# Side-chain swaps in a nanobody against a Klebsiella putative quinol monooxygenase

The starting design was a 121-residue nanobody (VHH) aimed at a putative quinol monooxygenase from Klebsiella. All structures and binding outcomes here were computed predictions, and none was measured.

Target sequence: MNINIVVFIYPEESFFDEMIFLFKKLKHQTDKEDGCLQFDVYLHEEKFILIEKWENQQSIDTHMSKDYTQNFIGDTKPHIIKTEVYRLKGL

Starting nanobody: QVQLVESGGGLVQAGGSLRLSCAASGFTLSNYFTYWYRQAPGKEREWVAAINVLNGATRYADSVKGRFTISRDNAKNTVYLQMNSLKPEDTAVYYCNVSTWSLTDPGDEYWGQGTQVTVSA

The two are predicted to dock like this:
């Protein structure tokens, strides 16, 4: 069963432009992953919204093992005010 | 259950050095970052340094680059912050943090109780 995820990221204002750059780089690399069915990043007001679809949990585990994923987490977490991550159930 | 305990704080003259320790128990550090934050009186908590304990990748806030070094001892399940060339502006309570957050999982977040560092002029 495909895994659908929505993410909301509220960065520090001073980090917003850097966050755009980092998300573009992460998306470019993540889109190449076999089990990544969707990885889209949007802006709305002071937040980023990610729409993700993964083939299965193994695909997510593989994504998490990538150096670029770990680098993104390390580069961004200290500059994020709030996050929300929801795994979605389809109707 | 994760427990994080900081130690190594104290009083030091400007220009001096201290080494902080963050010992984890009930948790084998994994593919996530361990962070140091600090909070000075009347200020918001700020990030200082980070290390990924599996691959050793490190990150530093600009205010501490070249003066602070974060490192690890996996055998002791411990992360260190070596603080050199200390300035009065480094005075704060220093906190250790582990987060398992990612873009696919909200994860958990753990904080230590903090250790006071005071740098006198």
């Amino acid at each position: 069963m495909n895994i659908n995820i929505v993410v909301f990221i509220y960065p520090e204002e001073s980090f917003f432009d850097e966050m755009i750059f980092l998300f573009k780089k992460l998306k470019h690399q993540t889109d190449k992953e076999d089990g990544c069915l969707q990885f889209d990043v949007y802006l709305h007001e002071e937040k980023f919204i990610l729409i993700e679809k993964w083939e299965n949990q193994q695909s997510i585990d593989t994504h998490m093992s990538k150096d670029y994923t770990q680098n993104f987490i390390g580069d961004t977490k200290p500059h994020i005010i709030k996050t929300e991550v929801y795994r979605l159930k389809g109707l | 259950q994760v427990q994080l305990v900081e130690s190594g704080g104290g009083l030091v003259q400007a220009g001096g050095s201290l080494r902080l320790s963050c010992a984890a128990s009930g948790f084998t550090l994994s593919n996530y970052f361990t962070y140091w934050y600090r909070q000075a009186p009347g200020k918001e908590r700020e990030w200082v340094a980070a290390i990924n304990v599996l691959n050793g990748a490190t990150r530093y806030a600009d205010s501490v680059k070249g003066r602070f070094t974060i490192s690890r001892d996996n055998a002791k399940n411990t992360v260190y912050l070596q603080m050199n060339s200390l300035k009065p502006e480094d005075t704060a309570v220093y906190y250790c943090n582990v987060s398992t957050w990612s873009l696919t999982d909200p994860g958990d977040e753990y904080w230590g109780q903090g250790t006071q560092v005071t740098v006198s002029a």

Numbering runs sequentially along each chain, without an antibody scheme. Residues are the nanobody's unless marked as the target's.

In the starting model, CDR3 residues W101 to T104 lay against a largely hydrophobic surface of target strands and helices. CDR1 and CDR2 met the target's helical stretch from Q70 to K77, and framework W47 rested on target P78. Each candidate was built on the template, meaning the best design up to that point.

## F to R at position 33, E to Q at position 109

In CDR1, F33 had packed against target Q70, I73 and G74, while E109 in CDR3 formed a salt bridge with target K77. The candidate was predicted to be a far weaker hit than the template. It had no reliable pose. Losing the aromatic face, the negative charge or both could have been responsible.

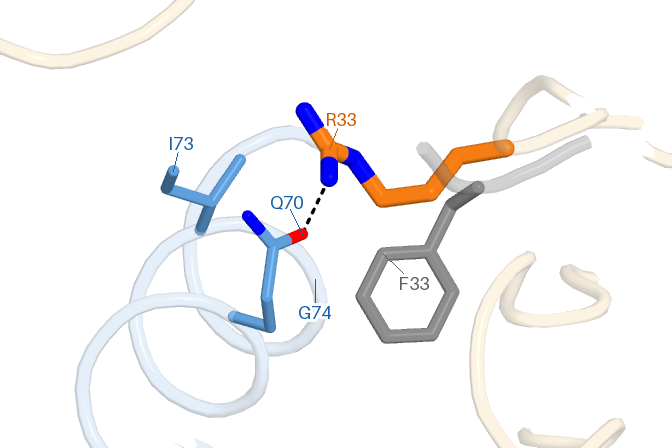
F to R at position 33 near target Q70, I73 and G74, with the old side chain gray, the new one orange and target residues blue. Dashes in these pictures mark polar contacts in a single prediction; the text goes by what most predictions agree on, which may be fewer bonds.

## Y to P at position 35, S to T at position 99

Y35 in CDR1 had rested on target K77 and P78, and S99 in CDR3 on target K77. Set against the template, predicted binding was far inferior. The model could not place the nanobody confidently. Proline removes both the ring and a backbone hydrogen-bond donor, which may have disturbed the fold, though threonine could also have contributed.

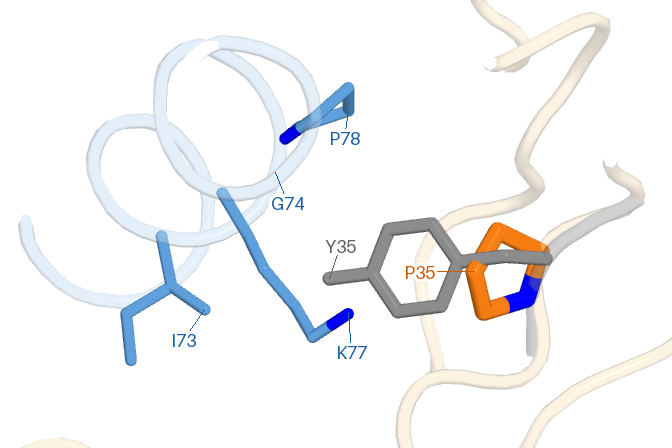
Y to P at position 35, overlaid on the template's pose, with target I73, G74, K77 and P78.

## V to P at position 53, E to D at position 109

V53 in CDR2 had no stable contact with the target, whereas E109 paired with target K77. The computed outcome was strongly negative for binding. No dependable pose emerged. Aspartate keeps the charge but has less reach, and proline may have bent CDR2.

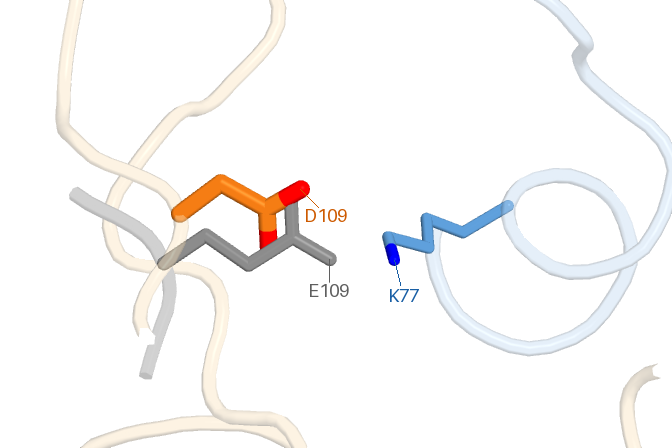
E to D at position 109, with target K77.

## N to S at position 31, N to Y at position 55

N31 in CDR1 had grazed target M64 and Q70, and N55 in CDR2 had grazed target D67. With the template as the baseline, these swaps lowered predicted affinity. Y55 packed against target S65 and Q70, but S31 made no lasting contact and S99 left target K77. The new packing at the polar edge apparently did not repay the losses.

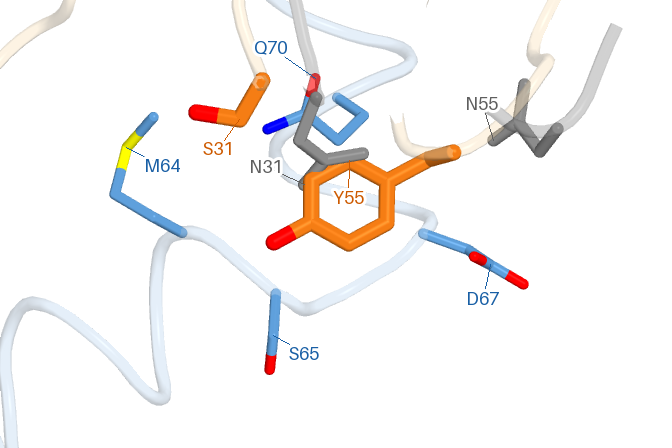
N to S at position 31 and N to Y at position 55, with target M64, S65, D67 and Q70.

## F to S at position 33, L to Q at position 103

F33 had covered target Q70, I73 and G74, and L103 in CDR3 had sat among target I9, L50 and F72. The candidate was predicted to underperform the template by a wide margin. Its placement was uncertain. Both swaps put polar groups where hydrophobic ones had packed, and either could have been costly.

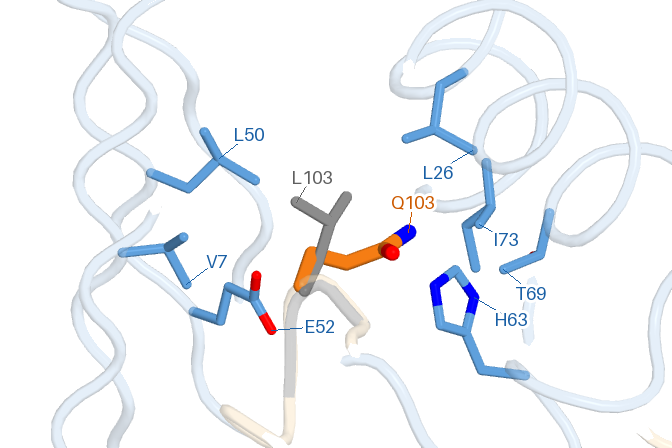
L to Q at position 103, with nearby target residues including L26, L50 and I73.

## V to P at position 53, D to E at position 105

V53 had no regular partner on the target, and D105 in CDR3 only brushed target V85 and R87. The prediction made this pair a heavy loser for binding. There was no trustworthy pose, which such sparse contacts did not explain. Proline at 53 had now appeared in two such candidates, suggesting a backbone problem.

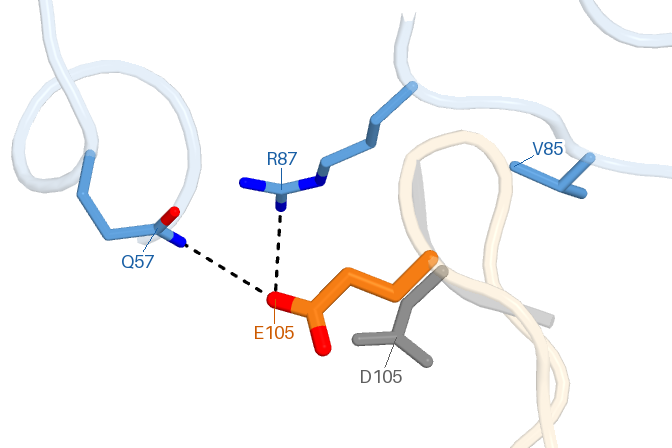
D to E at position 105, with target Q57, V85 and R87.

## Y to W at position 32, E to Y at position 109

Y32 in CDR1 had made no consistent target contact, and E109 held the salt bridge to target K77. This candidate was modelled as a much weaker hit than the template. It found no convincing pose. Tyrosine cannot supply the charge pair, although the bulkier W32 might also have interfered.

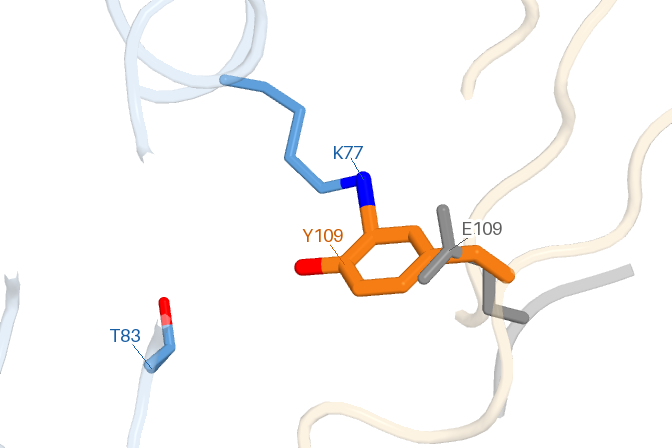
E to Y at position 109, with target K77 and T83.

## Y to R at position 32, D to S at position 105

Y32 had lacked a steady partner, while D105 lay at the fringe of target V85 and R87. Predicted binding was superior to the template's, and this candidate became the template. R32 packed against target Q70, and S105 skimmed target V85. Meanwhile F33 lost target I73, and N52 lost its hydrogen bond to target Q70. Arginine's reach may have helped, but the contacts gave no clear explanation.

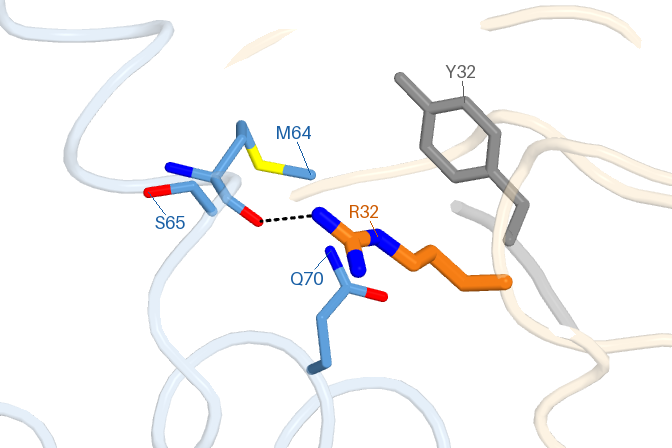
Y to R at position 32, with target M64, S65 and Q70.

## R to S at position 32, S to V at position 102

R32 had leaned on target Q70, and S102 in CDR3 on target M64. Against the new template, the computed outcome was sharply negative for binding. The pose was unresolved. Serine probably could not span arginine's distance, and branched valine may have crowded the CDR3 loop.

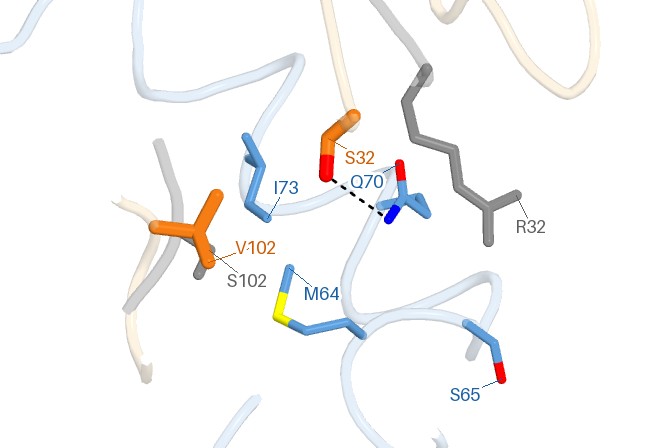
R to S at position 32 and S to V at position 102, with target M64, S65, Q70 and I73.

## S to T at position 99, S to V at position 102

Both serines were in CDR3, where S99 had touched target K77 in the starting design and S102 met target M64. The swaps greatly lowered expected affinity relative to the template. No reliable pose was obtained. Both added a branch close to the backbone, which this loop may not have accommodated.

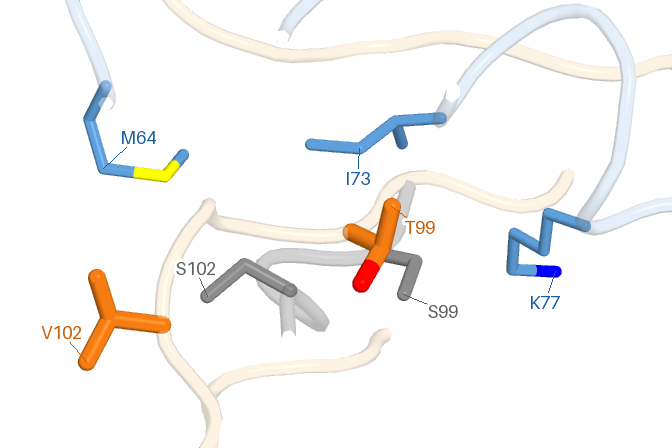
S to T at position 99 and S to V at position 102, overlaid on the template's pose, with target M64, I73 and K77.

## F to W at position 33, T to V at position 104

In this template F33 packed only on target G74, and T104 in CDR3 touched target I5 and I60. The candidate was predicted to outbind the template and replaced it.

W33 spread over target Q70, I73 and G74 and hydrogen-bonded to Q70, including its backbone. V104 kept target I5 and I60 and added W54 and M64. Tryptophan offers a broader ring with a hydrogen-bond donor, while valine trades threonine's hydroxyl for a methyl suited to hydrophobic surroundings. Either or both could have produced the gain.

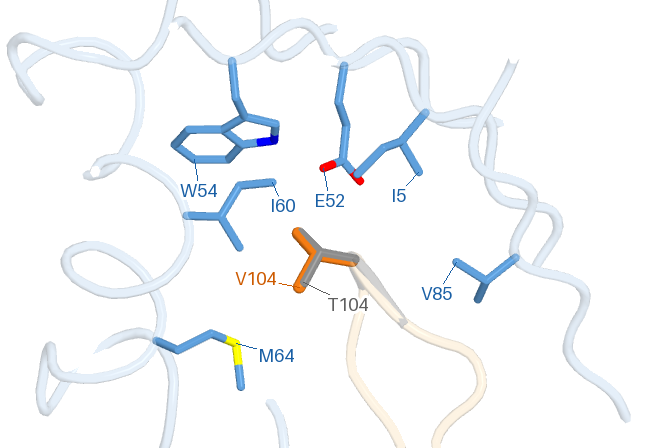
T to V at position 104, with target I5, E52, W54, I60, M64 and V85.

## V to R at position 53, S to E at position 105

V53 had held no steady target contact, and S105 just reached target V85. The prediction rated the pair roughly neutral for binding, so the template stayed. R53 also found no partner and E105 remained marginal, though V104 gained a backbone hydrogen bond to target R87. Both sites were probably exposed enough to accept a charge.

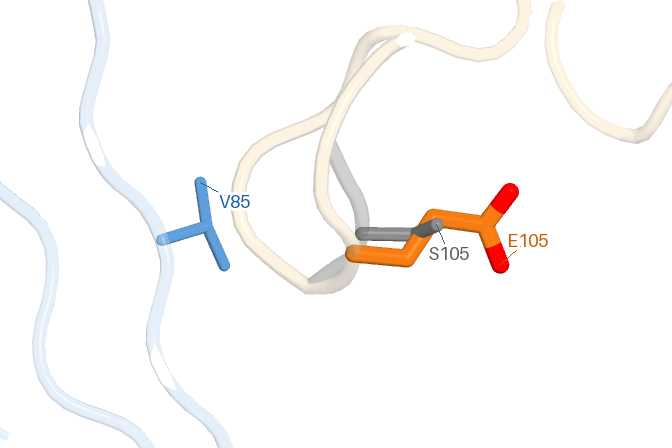
S to E at position 105, with target V85.

## V to T at position 104, S to E at position 105

V104 had nestled among target I5, W54, I60 and M64, with S105 skimming target V85. The candidate was a weaker predicted hit than the template. T104 kept target I5 and I60, and its backbone hydrogen-bonded to target R87, which also formed a salt bridge with E105. However, T104 lost target W54 and M64, and L103 lost target I9 and F23. Since E105 had just been tolerated, threonine was the likelier cause, suggesting that hydrophobic packing mattered more here than the polar bonds.

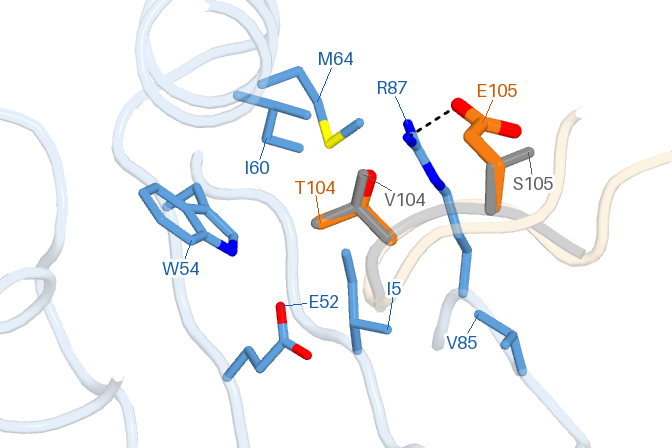
V to T at position 104 and S to E at position 105, with target residues including I5, W54, I60, M64 and R87.

## N to F at position 52, S to D at position 105

In this template, N52 in CDR2 again hydrogen-bonded to target Q70, and S105 grazed target V85. Modelled binding was superior, and the candidate was carried forward as the template. F52 packed against target Q70, while D105, the starting residue restored, still only grazed target V85. A ring covering the glutamine plausibly offered more than an exposed hydrogen bond, though neither swap was tested alone.

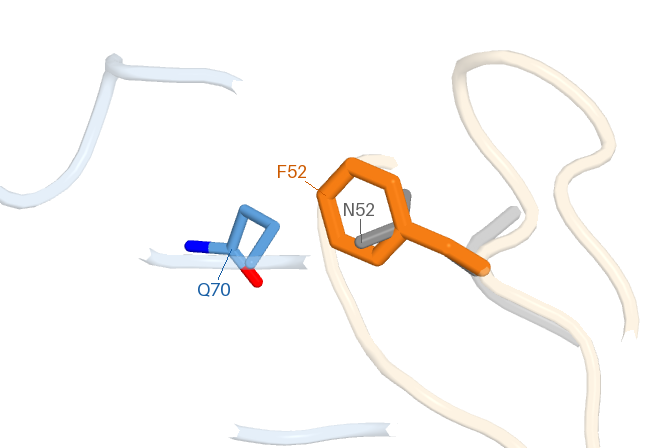
N to F at position 52, with target Q70.

## S to D at position 102, L to I at position 103

S102 had touched target M64, and L103 had packed among target I9, F23, L50 and F72. The computed outcome was strongly negative for binding. D102 kept target M64, but I103 lay against target E52 and H63 instead of leucine's hydrophobic partners. W47, W101 and V104 lost target H79, K77 and M64, respectively. Isoleucine's earlier branch or aspartate's charge may have shifted the loop.

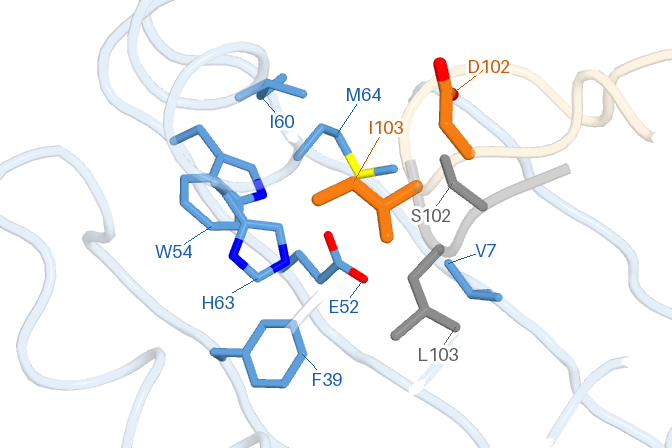
S to D at position 102 and L to I at position 103, with target residues including E52, H63 and M64.

## W to Y at position 33, W to R at position 101

W33 had covered target Q70, I73 and G74 and hydrogen-bonded to Q70. W101 in CDR3 had packed against target I9, I73, K77, I80 and T83, hydrogen-bonding to T83. These swaps took predicted affinity far below the template's. The model settled on no credible pose. Arginine probably suited the hydrophobic site beside target K77 poorly, and tyrosine could not copy tryptophan's geometry.

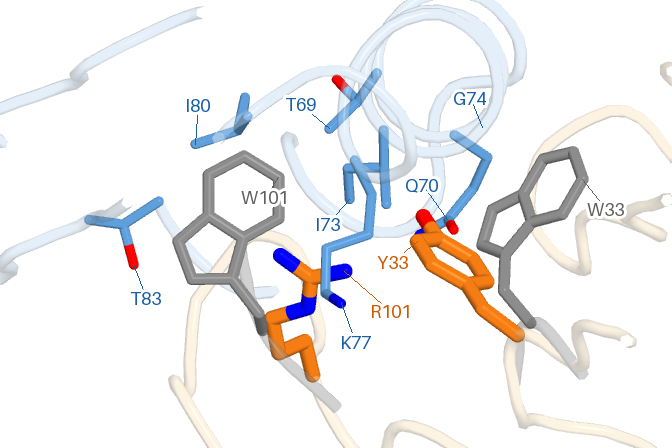
W to Y at position 33 and W to R at position 101, overlaid on the template's pose, with target residues including Q70, I73, K77 and T83.

## N to F at position 55, S to N at position 102

N55 had brushed target D67, and S102 had rested on target M64. The candidate was expected to underperform the template badly. F55 packed on target Q70, and N102 kept target M64. Y37 and N97 gained hydrogen bonds to target K77, and D105 a salt bridge to target R87, but W101 and L103 both lost target I9. The polar gains apparently could not offset the looser hydrophobic seating.

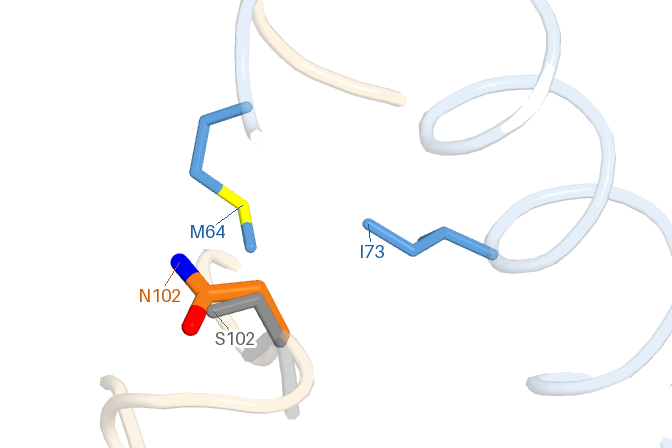
S to N at position 102, with target M64 and I73.

## W to Y at position 101, L to F at position 103

W101 had spanned target I9, I73, K77, I80 and T83, beside L103 on target I9, F23, L50 and F72. The prediction made this pair a major loser for binding. Y101 retained only packing on target T83. F103 kept target I9, L50 and F72, exchanging F23 for L26 and I73. Y37 and N97 hydrogen-bonded to target K77, while W47 lost target H79. Losing tryptophan's broad coverage seemed the likelier cause, although phenylalanine could have displaced its neighbor.

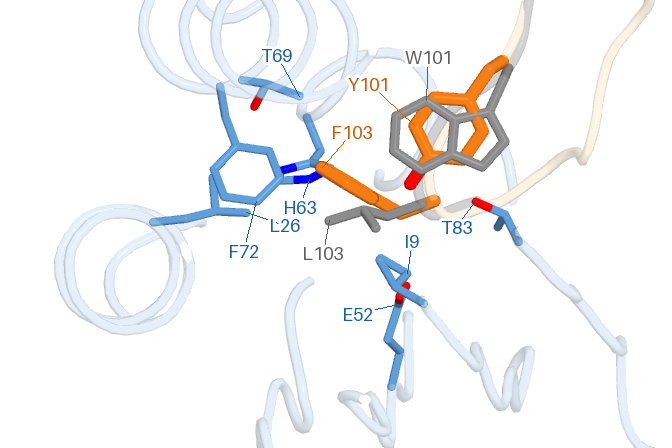
W to Y at position 101 and L to F at position 103, with target residues including I9, L26, F72 and T83.

## V to F at position 104, D to V at position 105

V104 had fitted among target I5, W54, I60 and M64, while D105 lightly touched target V85. The candidate was a far weaker predicted hit than the template. F104 kept target M64 but otherwise moved to target F39, E52 and H63. V105 grazed target V85 and R87, and N97 gained a hydrogen bond to target K77. The ring was probably too large for valine's niche, though V105 may have shared the blame.

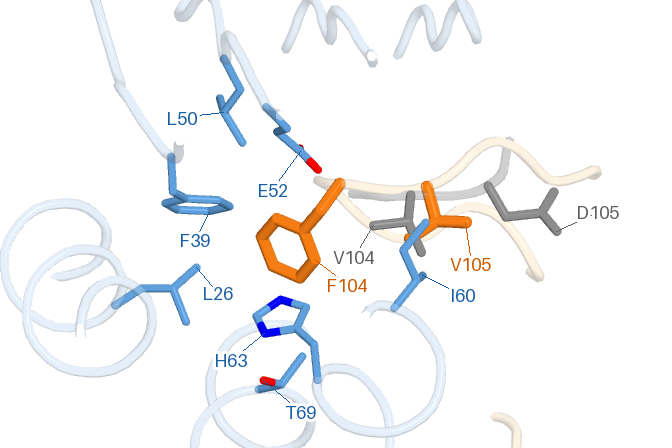
V to F at position 104 and D to V at position 105, with target residues including F39, E52, I60 and H63.

## The final design

The best design carried Y to R at position 32, F to W at position 33, N to F at position 52 and T to V at position 104. It was predicted to bind far better than the starting design, with a confidently modelled interface.

Final nanobody: QVQLVESGGGLVQAGGSLRLSCAASGFTLSNRWTYWYRQAPGKEREWVAAIFVLNGATRYADSVKGRFTISRDNAKNTVYLQMNSLKPEDTAVYYCNVSTWSLVDPGDEYWGQGTQVTVSA

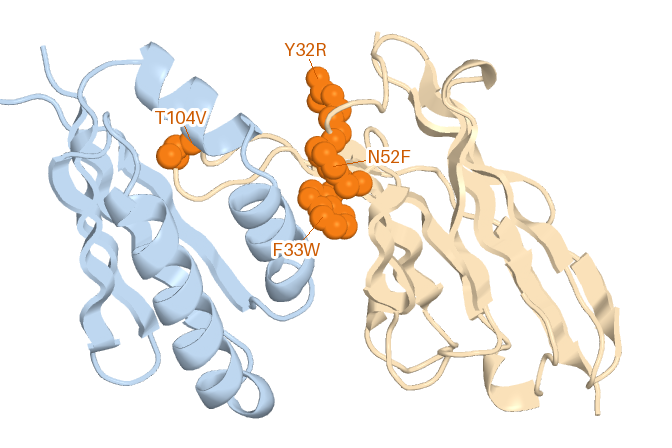
The whole final complex, with the target pale blue, the nanobody pale orange and side chains differing from the start as orange spheres.

## What the predictions favored against this target

Every swap came paired with another, so these preferences remained inferences. The predictions favored a closely fitted hydrophobic CDR3: tryptophan at 101 between target I9, I73, I80 and T83, leucine at 103 against target I9, F23, L50 and F72, and valine at 104 against target I5, W54, I60 and M64. Between them, a small serine at 102 fared best.

Around target Q70, the predictions favored a long arginine at 32, a hydrogen-bonding tryptophan at 33 and an aromatic ring at 52. The final interface also kept Y35 and W47 on target P78, R59 bonded to target N71 and D75, and E109 paired with target K77. Position 105 accepted serine, aspartate or glutamate.

The predictions disfavored candidates with proline at 35 or 53, aromatic rings at 55, larger residues at 99 or 102, a ring at 104, or any tested replacement of W101, L103 or E109. Above all, they disfavored giving up hydrophobic packing in CDR3 for extra polar bonds at the rim.